Target, a MerR-family DNA-binding transcriptional regulator from Pseudomonadota: MKLLDIGEITERSGVKPSTLRYYEEVGLIQSVTRHGLRRQYEPQILTKLALITLAKAGGFSLNEIAGMFSEQGQLQIPRDQIRERADQIDEQIKELTALRNVLHHVADCPAPSHLECPSFQRMLKTTGKRQQTKRNRRPNSQRFPIVLQAE

Starting minibinder, 93 residues: GPDQERIFRRLWRLFRAFLRELARRFGITITEADFDRFRRLFRALYFGEISEQEFVDGLARVNPELRRYRRDIFRFLDVLEELDREFEEELAQ

Modelled complex:
């Protein structure tokens, strides 16, 4: 079996060496041996890194991601957590859609005063009601993280 | 192999220089006997007999003043890992 060092993993996965070292420090990945001072990993790490990168893009913390793997390294998909995160993203989409609609109306409204536009006033009332409903959103209202962090 | 011994000696000289600078900067007394023991620990690390954790713990057992600088030592080992790769690439030319 051909093992990979940190440099080879960076070349094939795009994950920076400092990030790989941090993942090992926190126990998310583990080298299997050492050649000199160079850590050696099994090739299966490439799949695990892709899964970690995907989960980060989905807004999961590294602690939550660590909980998705068994002691044997098998992925255990937390279906309820994934559904809840998708619901949170859906709420963000609704909020951004409402904002986009307001911007469209402001840009296209022929009225002399935008504050007098009926569509604009309705949007302001709808936005206020959603804010007052105050769902106990679970702690992460984080926006969509951009995958570019993996560089 | 003789190439591995050459790389080991280069990495050891760098680690020793790091420890001497650390000692100078922070007033740590490191004896020649300490350095002899450190070299044996570093050799055990390089040839896979001990882990990095065991190495750093071993340094602190030989010289307890180094315990306060465990983080700096781990960070320098990361630098040496990159250099180990570069030295291997030089030989592959």
């Amino acid at each position: 079996m051909k093992l990979l060092d940190i440099g080879e993993i960076t070349e094939r996965s795009g994950v920076k060496p400092s990030t790989l070292r941090y993942y090992e420090e926190v126990g998310l990945i583990q080298s299997v041996t050492r050649h000199g001072l160079r850590r050696q990993y099994e090739p299966q790490i490439l799949t695990k890194l892709a899964l970690i990168t995907l989960a980060k893009a989905g807004g999961f913390s590294l602690n939550e991601i660590a909980g998705m793997f068994s002691e044997q390294g098998q992925l255990q998909i937390p279906r309820d957590q994934i559904r809840e995160r998708a619901d949170q993203i859906d709420e963000q989409i609704k909020e951004l859609t409402a904002l986009r609609n307001v911007l469209h109306h402001v840009a296209d409204c022929p009225a002399p005063s935008h504050l007098e536009c009926p569509s604009f006033q309705r949007m302001l009332k709808t936005t206020g009601k959603r804010q007052q409903t105050k769902r106990n959103r679970r702690p992460n209202s984080q926006r969509f993280p951009i995958v570019l962090q993996a560089e | 192999g003789p190439d591995q011994e050459r790389i080991f000696r280069r990495l050891w000289r760098l680690f020793r220089a790091f420890l001497r600078e650390l000692a100078r900067r922070f007033g740590i007394t490191i004896t020649e006997a300490d350095f002899d023991r450190f070299r044996r620990l570093f050799r055990a690390l390089y040839f896979g007999e001990i882990s990095e954790q065991e190495f750093v713990d071993g340094l602190a057992r030989v010289n307890p003043e180094l315990r306060r600088y465990r983080r700096d030592i781990f960070r320098f080992l990361d630098v040496l890992e990159e250099l180990d790769r570069e030295f291997e690439e030089e030989l592959a030319q």

The site on the target combined helical residues (Ile6, Gly7, Pro17, Arg21) with strand residues (Arg34, Arg38, Arg39) and a loop (Gly36, Leu37). The binder faced it mainly with helix 4, supported by helices 1 and 2. All structures and outcomes here were computed from predicted complexes, not measured. Each round changed the parent, meaning the best binder so far, and was compared with it.

## Round 1: Y46F/L80V

Binder Tyr46, in helix 2, lay against target Gly36 and Leu37, and binder Leu80, in helix 4, also touched Leu37. It would seem from the prediction that Y46F/L80V left affinity far lower. No reliable pose emerged, so the effects of removing the hydroxyl and shortening the leucine could not be separated. The parent was kept.

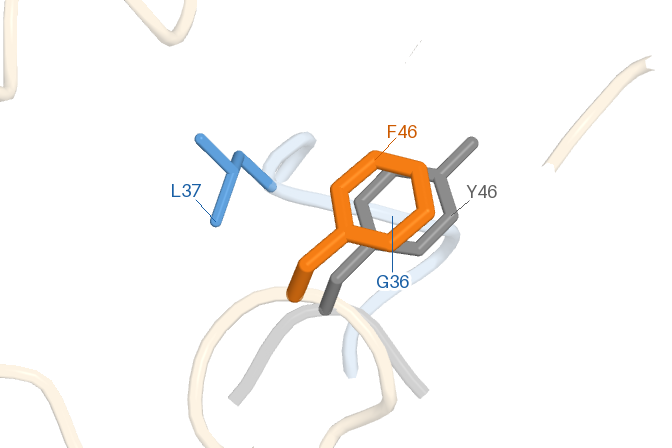
Y46F beside target Gly36 and Leu37, with the old side chain gray, the new one orange and target residues blue, as in all close-ups. Each close-up shows one of several predicted models, with close polar atoms joined by dashes; the description keeps to bonds found in a majority of the models.

## Round 2: E82D

Binder Glu82, in helix 4, rested against target Arg21 and formed a salt bridge with it. E82D was classified as affinity-enhancing in the model and was carried forward. Asp82 kept the bridge, and the backbone of binder Asp78 gained a hydrogen bond to Arg21. The shorter acid may have let that arginine settle closer to the helix.

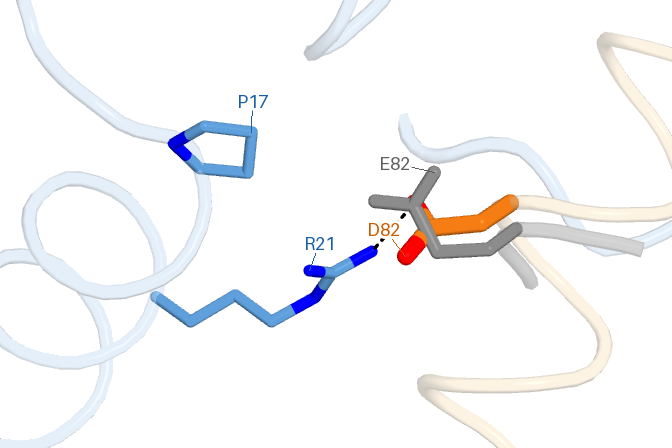
E82D with target Pro17 and Arg21.

## Round 3: E52W

Binder Glu52, in helix 3, only grazed target Arg34. When E52W was introduced, the predicted complex was about as tight as before, and the parent stayed. The indole lay against target Arg34 and Leu37, but binder Leu11, Leu45 and Tyr46 each lost a contact with that stretch. Gains and losses probably cancelled.

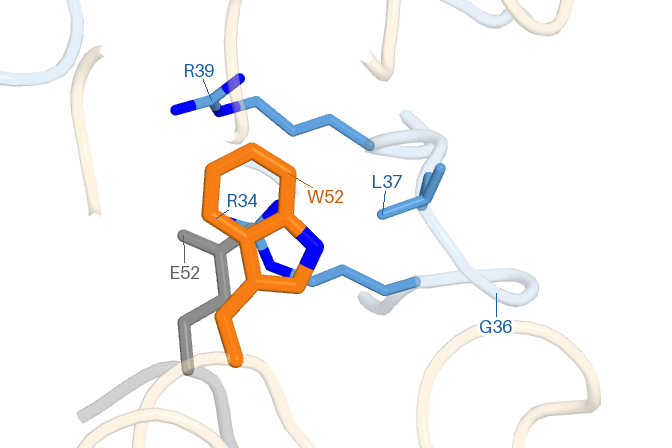
E52W with target Arg34, Gly36, Leu37 and Arg39.

## Round 4: E81Q

Binder Glu81, in helix 4, formed salt bridges with target Arg21 and Arg39, touched Leu37 and Arg38, and hydrogen-bonded to the Arg39 backbone. The E81Q substitution greatly reduced predicted affinity and was dropped. Gln81 kept the hydrogen bond but lost the bridges, and binder Asp82 also lost its bridge to Arg21. Since glutamine is nearly the same shape as glutamate, the charge was probably what mattered.

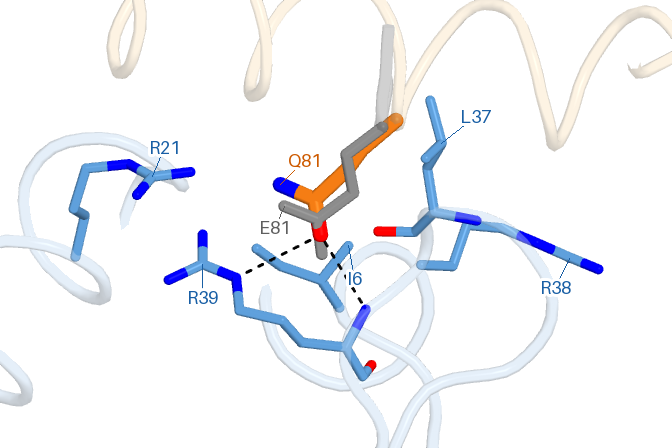
E81Q with target Ile6, Arg21, Leu37, Arg38 and Arg39.

## Round 5: R85I/F87Y

In helix 4, binder Arg85 paired with target Asp5 and Glu11 and touched Gly7 and Arg38, while binder Phe87 had no lasting contact. R85I/F87Y appeared to leave predicted affinity about where it was, and neither change was kept. Ile85 met target Gly7, Pro17 and Arg38, and Tyr87 stayed clear of the interface. Nonpolar contact may have made up for the lost salt bridges.

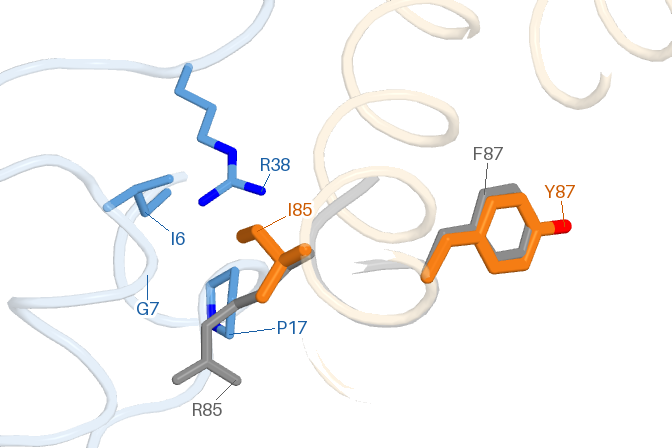
R85I/F87Y with target Ile6, Gly7, Pro17 and Arg38, the old binder laid onto the new pose.

## Round 6: E52W/R85M

These changes replaced binder Glu52, at the edge of target Arg34, and binder Arg85, the partner of target Asp5 and Glu11. The pair was classified as enhancing predicted affinity and became the parent. Trp52 covered target Arg34 and Leu37 and hydrogen-bonded to the Gly36 backbone, while Met85 lay on Ile6, Pro17 and Arg38.

E52W alone had been neutral, so R85M made the difference, at least alongside Trp52. A flexible, uncharged side chain plausibly fitted this partly nonpolar patch without placing a positive charge beside Arg38.

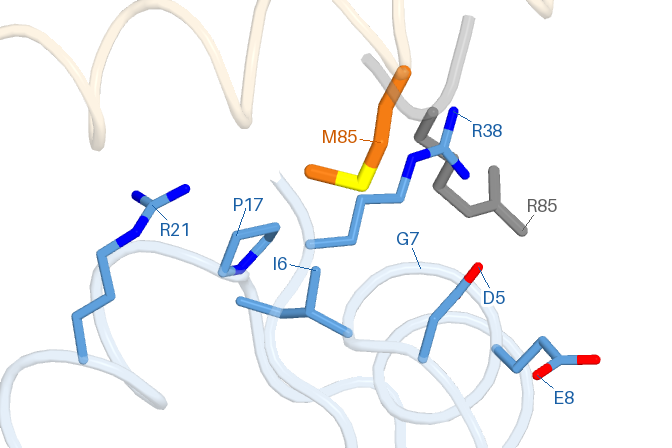
R85M with target Asp5, Ile6, Gly7, Glu8, Pro17, Arg21 and Arg38.

## Round 7: D78E

Binder Asp78, in helix 4, formed salt bridges with target Arg21 and Arg39 and accepted a backbone hydrogen bond from Arg21. With D78E, the modelled complex was much weaker, and the change was discarded. Glu78 still paired with Arg39 but lost both polar links to Arg21. The extra methylene probably carried the carboxylate out of position.

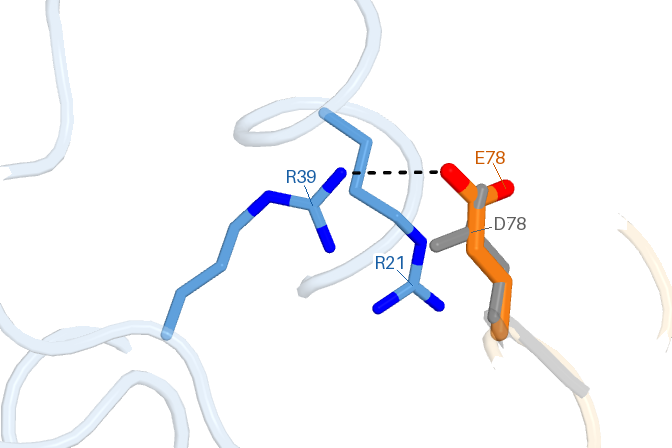
D78E with target Arg21 and Arg39.

## Round 8: E81Q/M85R

Binder Glu81 bridged target Arg21 and Arg39, and binder Met85 covered Ile6, Pro17 and Arg38. The E81Q/M85R substitutions sharply reduced predicted affinity and were not retained. The model gave no dependable pose. The result agreed with rounds 4 and 6, and adding net positive charge opposite an arginine-rich surface was a likely cause.

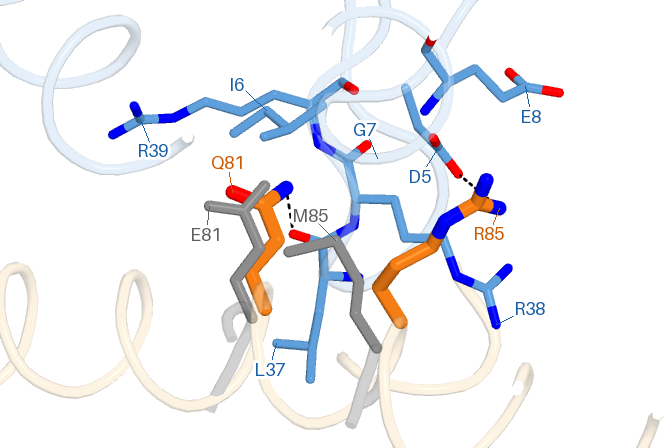
E81Q/M85R with target Asp5, Ile6, Gly7, Glu8, Leu37, Arg38 and Arg39.

## Round 9: G48A/D82E

Binder Gly48, in a loop, brushed target His35 and Gly36, and binder Asp82 paired with Arg21. G48A/D82E seemed to leave computed affinity far lower, so the parent stood. Ala48 touched target Arg34, but Glu82 made no salt bridge, binder Asp78 lost its backbone bond to Arg21, and binder Trp52 lost its hold on Gly36 and Leu37. Either change could have contributed.

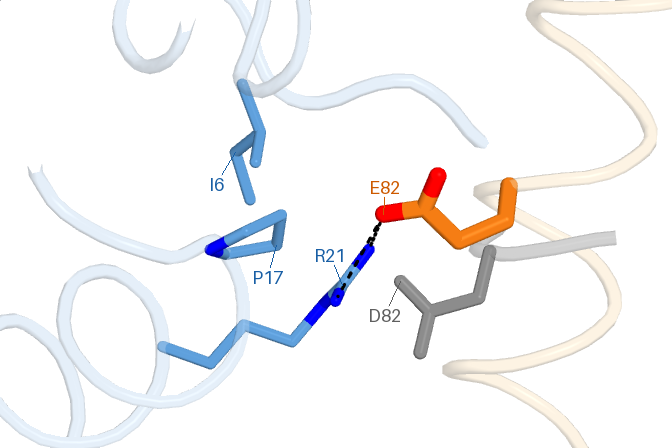
D82E with target Ile6, Pro17 and Arg21.

## Round 10: L11G/D82E

Binder Leu11, in helix 1, lightly touched target Leu37, while binder Asp82 bridged to Arg21. The variant was classified as strongly affinity-reducing in the prediction and was set aside. Gly11 made no lasting contact. Glu82 kept its bridge, but binder Asp78 lost both polar links to Arg21. The longer acid again seemed to disturb its neighbour, although glycine may also have loosened helix 1.

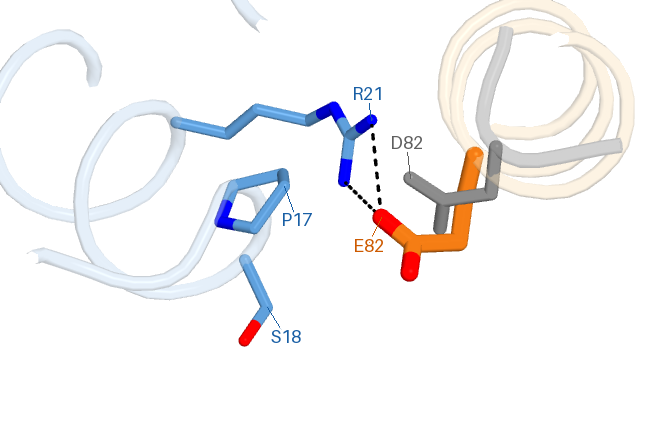
D82E with target Pro17, Ser18 and Arg21.

## Round 11: E81I

Besides bridging target Arg21 and Arg39, binder Glu81 lay against Ile6, Leu37 and Arg38. When E81I was introduced, the predicted complex was far weaker, and the parent was kept. No credible pose was found. Isoleucine can form neither salt bridges nor side-chain hydrogen bonds, and nonpolar bulk apparently could not replace them.

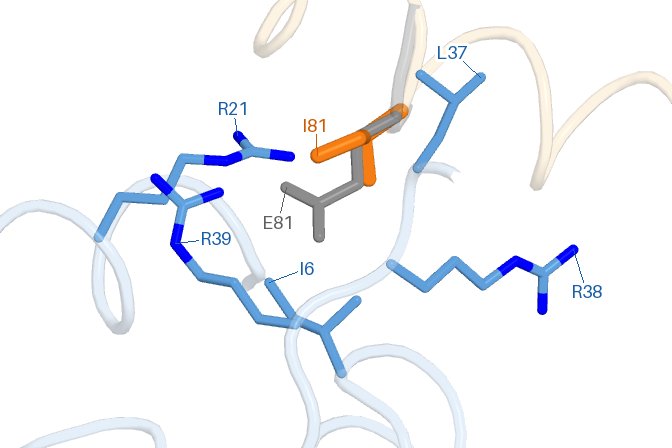
E81I with target Ile6, Arg21, Leu37, Arg38 and Arg39, the variant laid onto the earlier design's pose.

## Round 12: G48L/E88F

Binder Gly48 skimmed target His35 and Gly36, and binder Glu88, in helix 4, paired with Arg38. The G48L/E88F substitutions were roughly neutral for predicted affinity and were not adopted. Leu48 rested on His35, while Phe88 hardly reached Arg38 and binder Trp52 lost contact with Gly36 and Leu37. The Glu88 bridge thus looked dispensable, unless new packing had compensated.

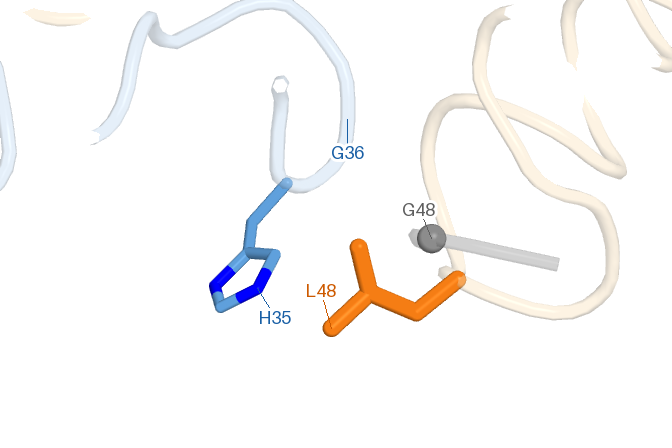
G48L with target His35 and Gly36.

## Round 13: M85S

Binder Met85 lay across target Ile6, Pro17 and Arg38. By the model, M85S left affinity much lower, and methionine stayed. Ser85 only grazed Arg38. Arginine, isoleucine and methionine had all made closer contact here, so serine was probably too small to cover the patch.

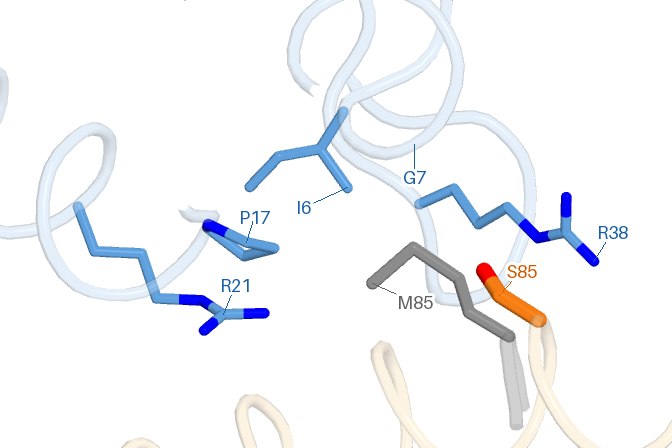
M85S with target Ile6, Gly7, Pro17, Arg21 and Arg38.

## Round 14: W52Y/D78M

Binder Trp52 contacted target Arg34, Gly36 and Leu37, and binder Asp78 held Arg21 and Arg39. W52Y/D78M was classified as greatly reducing predicted affinity and was dropped. Tyr52 still lay on Arg34 and Leu37 and hydrogen-bonded to both, whereas Met78 made only glancing contacts. Loss of the Asp78 salt bridges was the likelier cause, though neither change was tested alone.

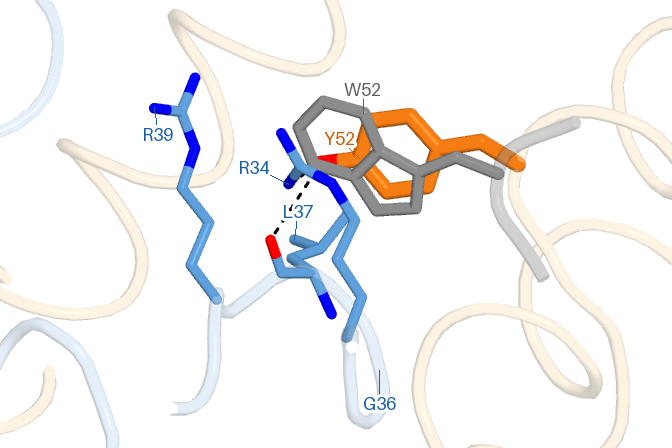
W52Y with target Arg34, Gly36, Leu37 and Arg39.

## Round 15: L45V

Binder Leu45, in helix 2, now made only faint contact with target Gly36 and Leu37. With L45V, the computed complex was essentially no different, and the parent remained. Val45 still brushed Gly36, suggesting that this position had become peripheral.

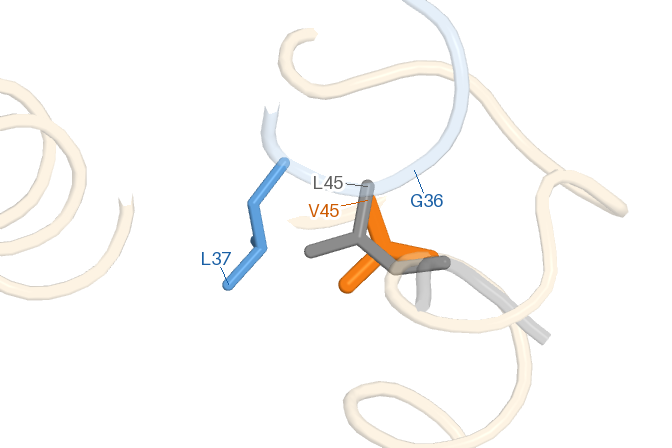
L45V with target Gly36 and Leu37.

## Round 16: L11V/D84E

Binder Leu11 grazed target Leu37. Binder Asp84, in helix 4, touched Leu37 and held Arg38 through a salt bridge and a backbone hydrogen bond. The substitutions were about neutral with respect to predicted affinity and were not kept. Val11 met Leu37, and Glu84 retained the bridge without the hydrogen bond. Acid length seemed less critical here than beside target Arg21.

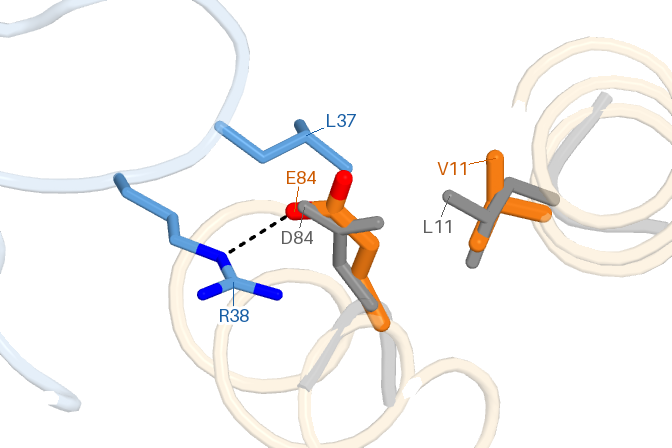
L11V/D84E with target Leu37 and Arg38.

## Round 17: Y46S/E81Y

Binder Tyr46 lay against target Leu37, and binder Glu81 linked Arg21 and Arg39. Y46S/E81Y appeared to leave predicted affinity far lower, and the parent was retained. No trustworthy pose resulted. Removing the Glu81 charge could have sufficed, as in rounds 4 and 11, so the cost of Y46S remained unknown.

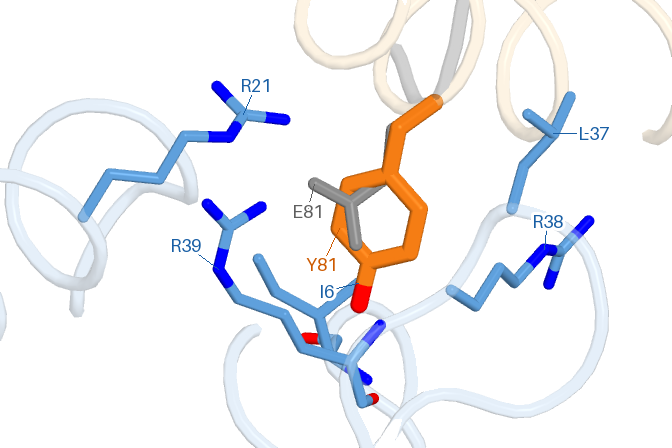
E81Y with target Ile6, Arg21, Leu37, Arg38 and Arg39, the variant laid onto the earlier design's pose.

## Round 18: L45V/F74D

Binder Leu45 sat at the edge of target Gly36 and Leu37, and binder Phe74, in helix 4, had no persistent target contact. L45V/F74D was classified as affinity-enhancing in the model and was adopted. Val45 brushed Gly36, Asp74 made no lasting contact, and binder Phe42 moved against Leu37.

L45V alone had been neutral, which pointed to F74D, at least in this pairing. The contacts did not explain the gain, though longer-range attraction to the target's arginines was possible.

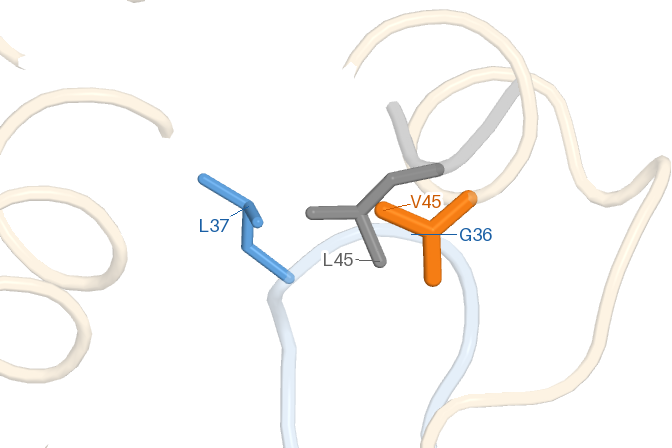
L45V with target Gly36 and Leu37.

## The best design and what the target favors

The best design carried L45V/E52W/F74D/E82D/R85M. Its interface was modelled with confidence, and its predicted affinity was far above that of the starting binder.

Final sequence: GPDQERIFRRLWRLFRAFLRELARRFGITITEADFDRFRRLFRAVYFGEISWQEFVDGLARVNPELRRYRRDIDRFLDVLEDLDMEFEEELAQ

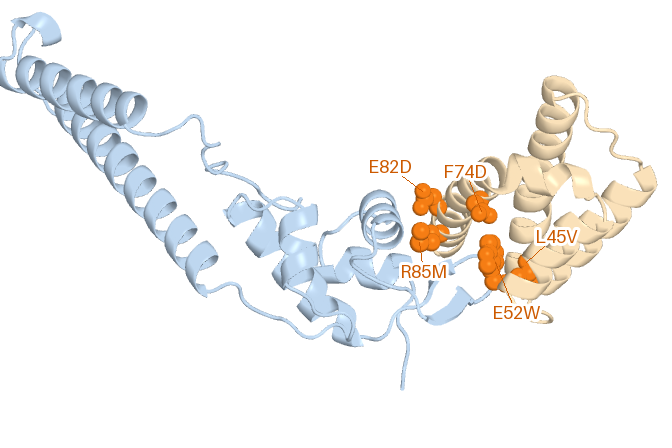
The whole final complex, with the target pale blue, the binder pale orange and side chains that differ from the start shown as orange spheres.

The predictions favored an acidic face on binder helix 4, centred on target Arg21 and Arg39. It needed glutamate at 81 and did best with the shorter aspartate at 78 and 82. Binder acids at 84 and 88 paired with target Arg38 but appeared more tolerant of change, and aspartate at 74 seemed to help indirectly.

Around this charged core, the models favored methionine at binder position 85, against target Ile6 and Arg38, and the aromatic binder residues Phe42, Tyr46 and Trp52 around target Leu37, although tryptophan brought no gain alone. The changes to avoid, by these predictions, were removing the charge at 81, lengthening the acids at 78 or 82, and shrinking residue 85 to serine.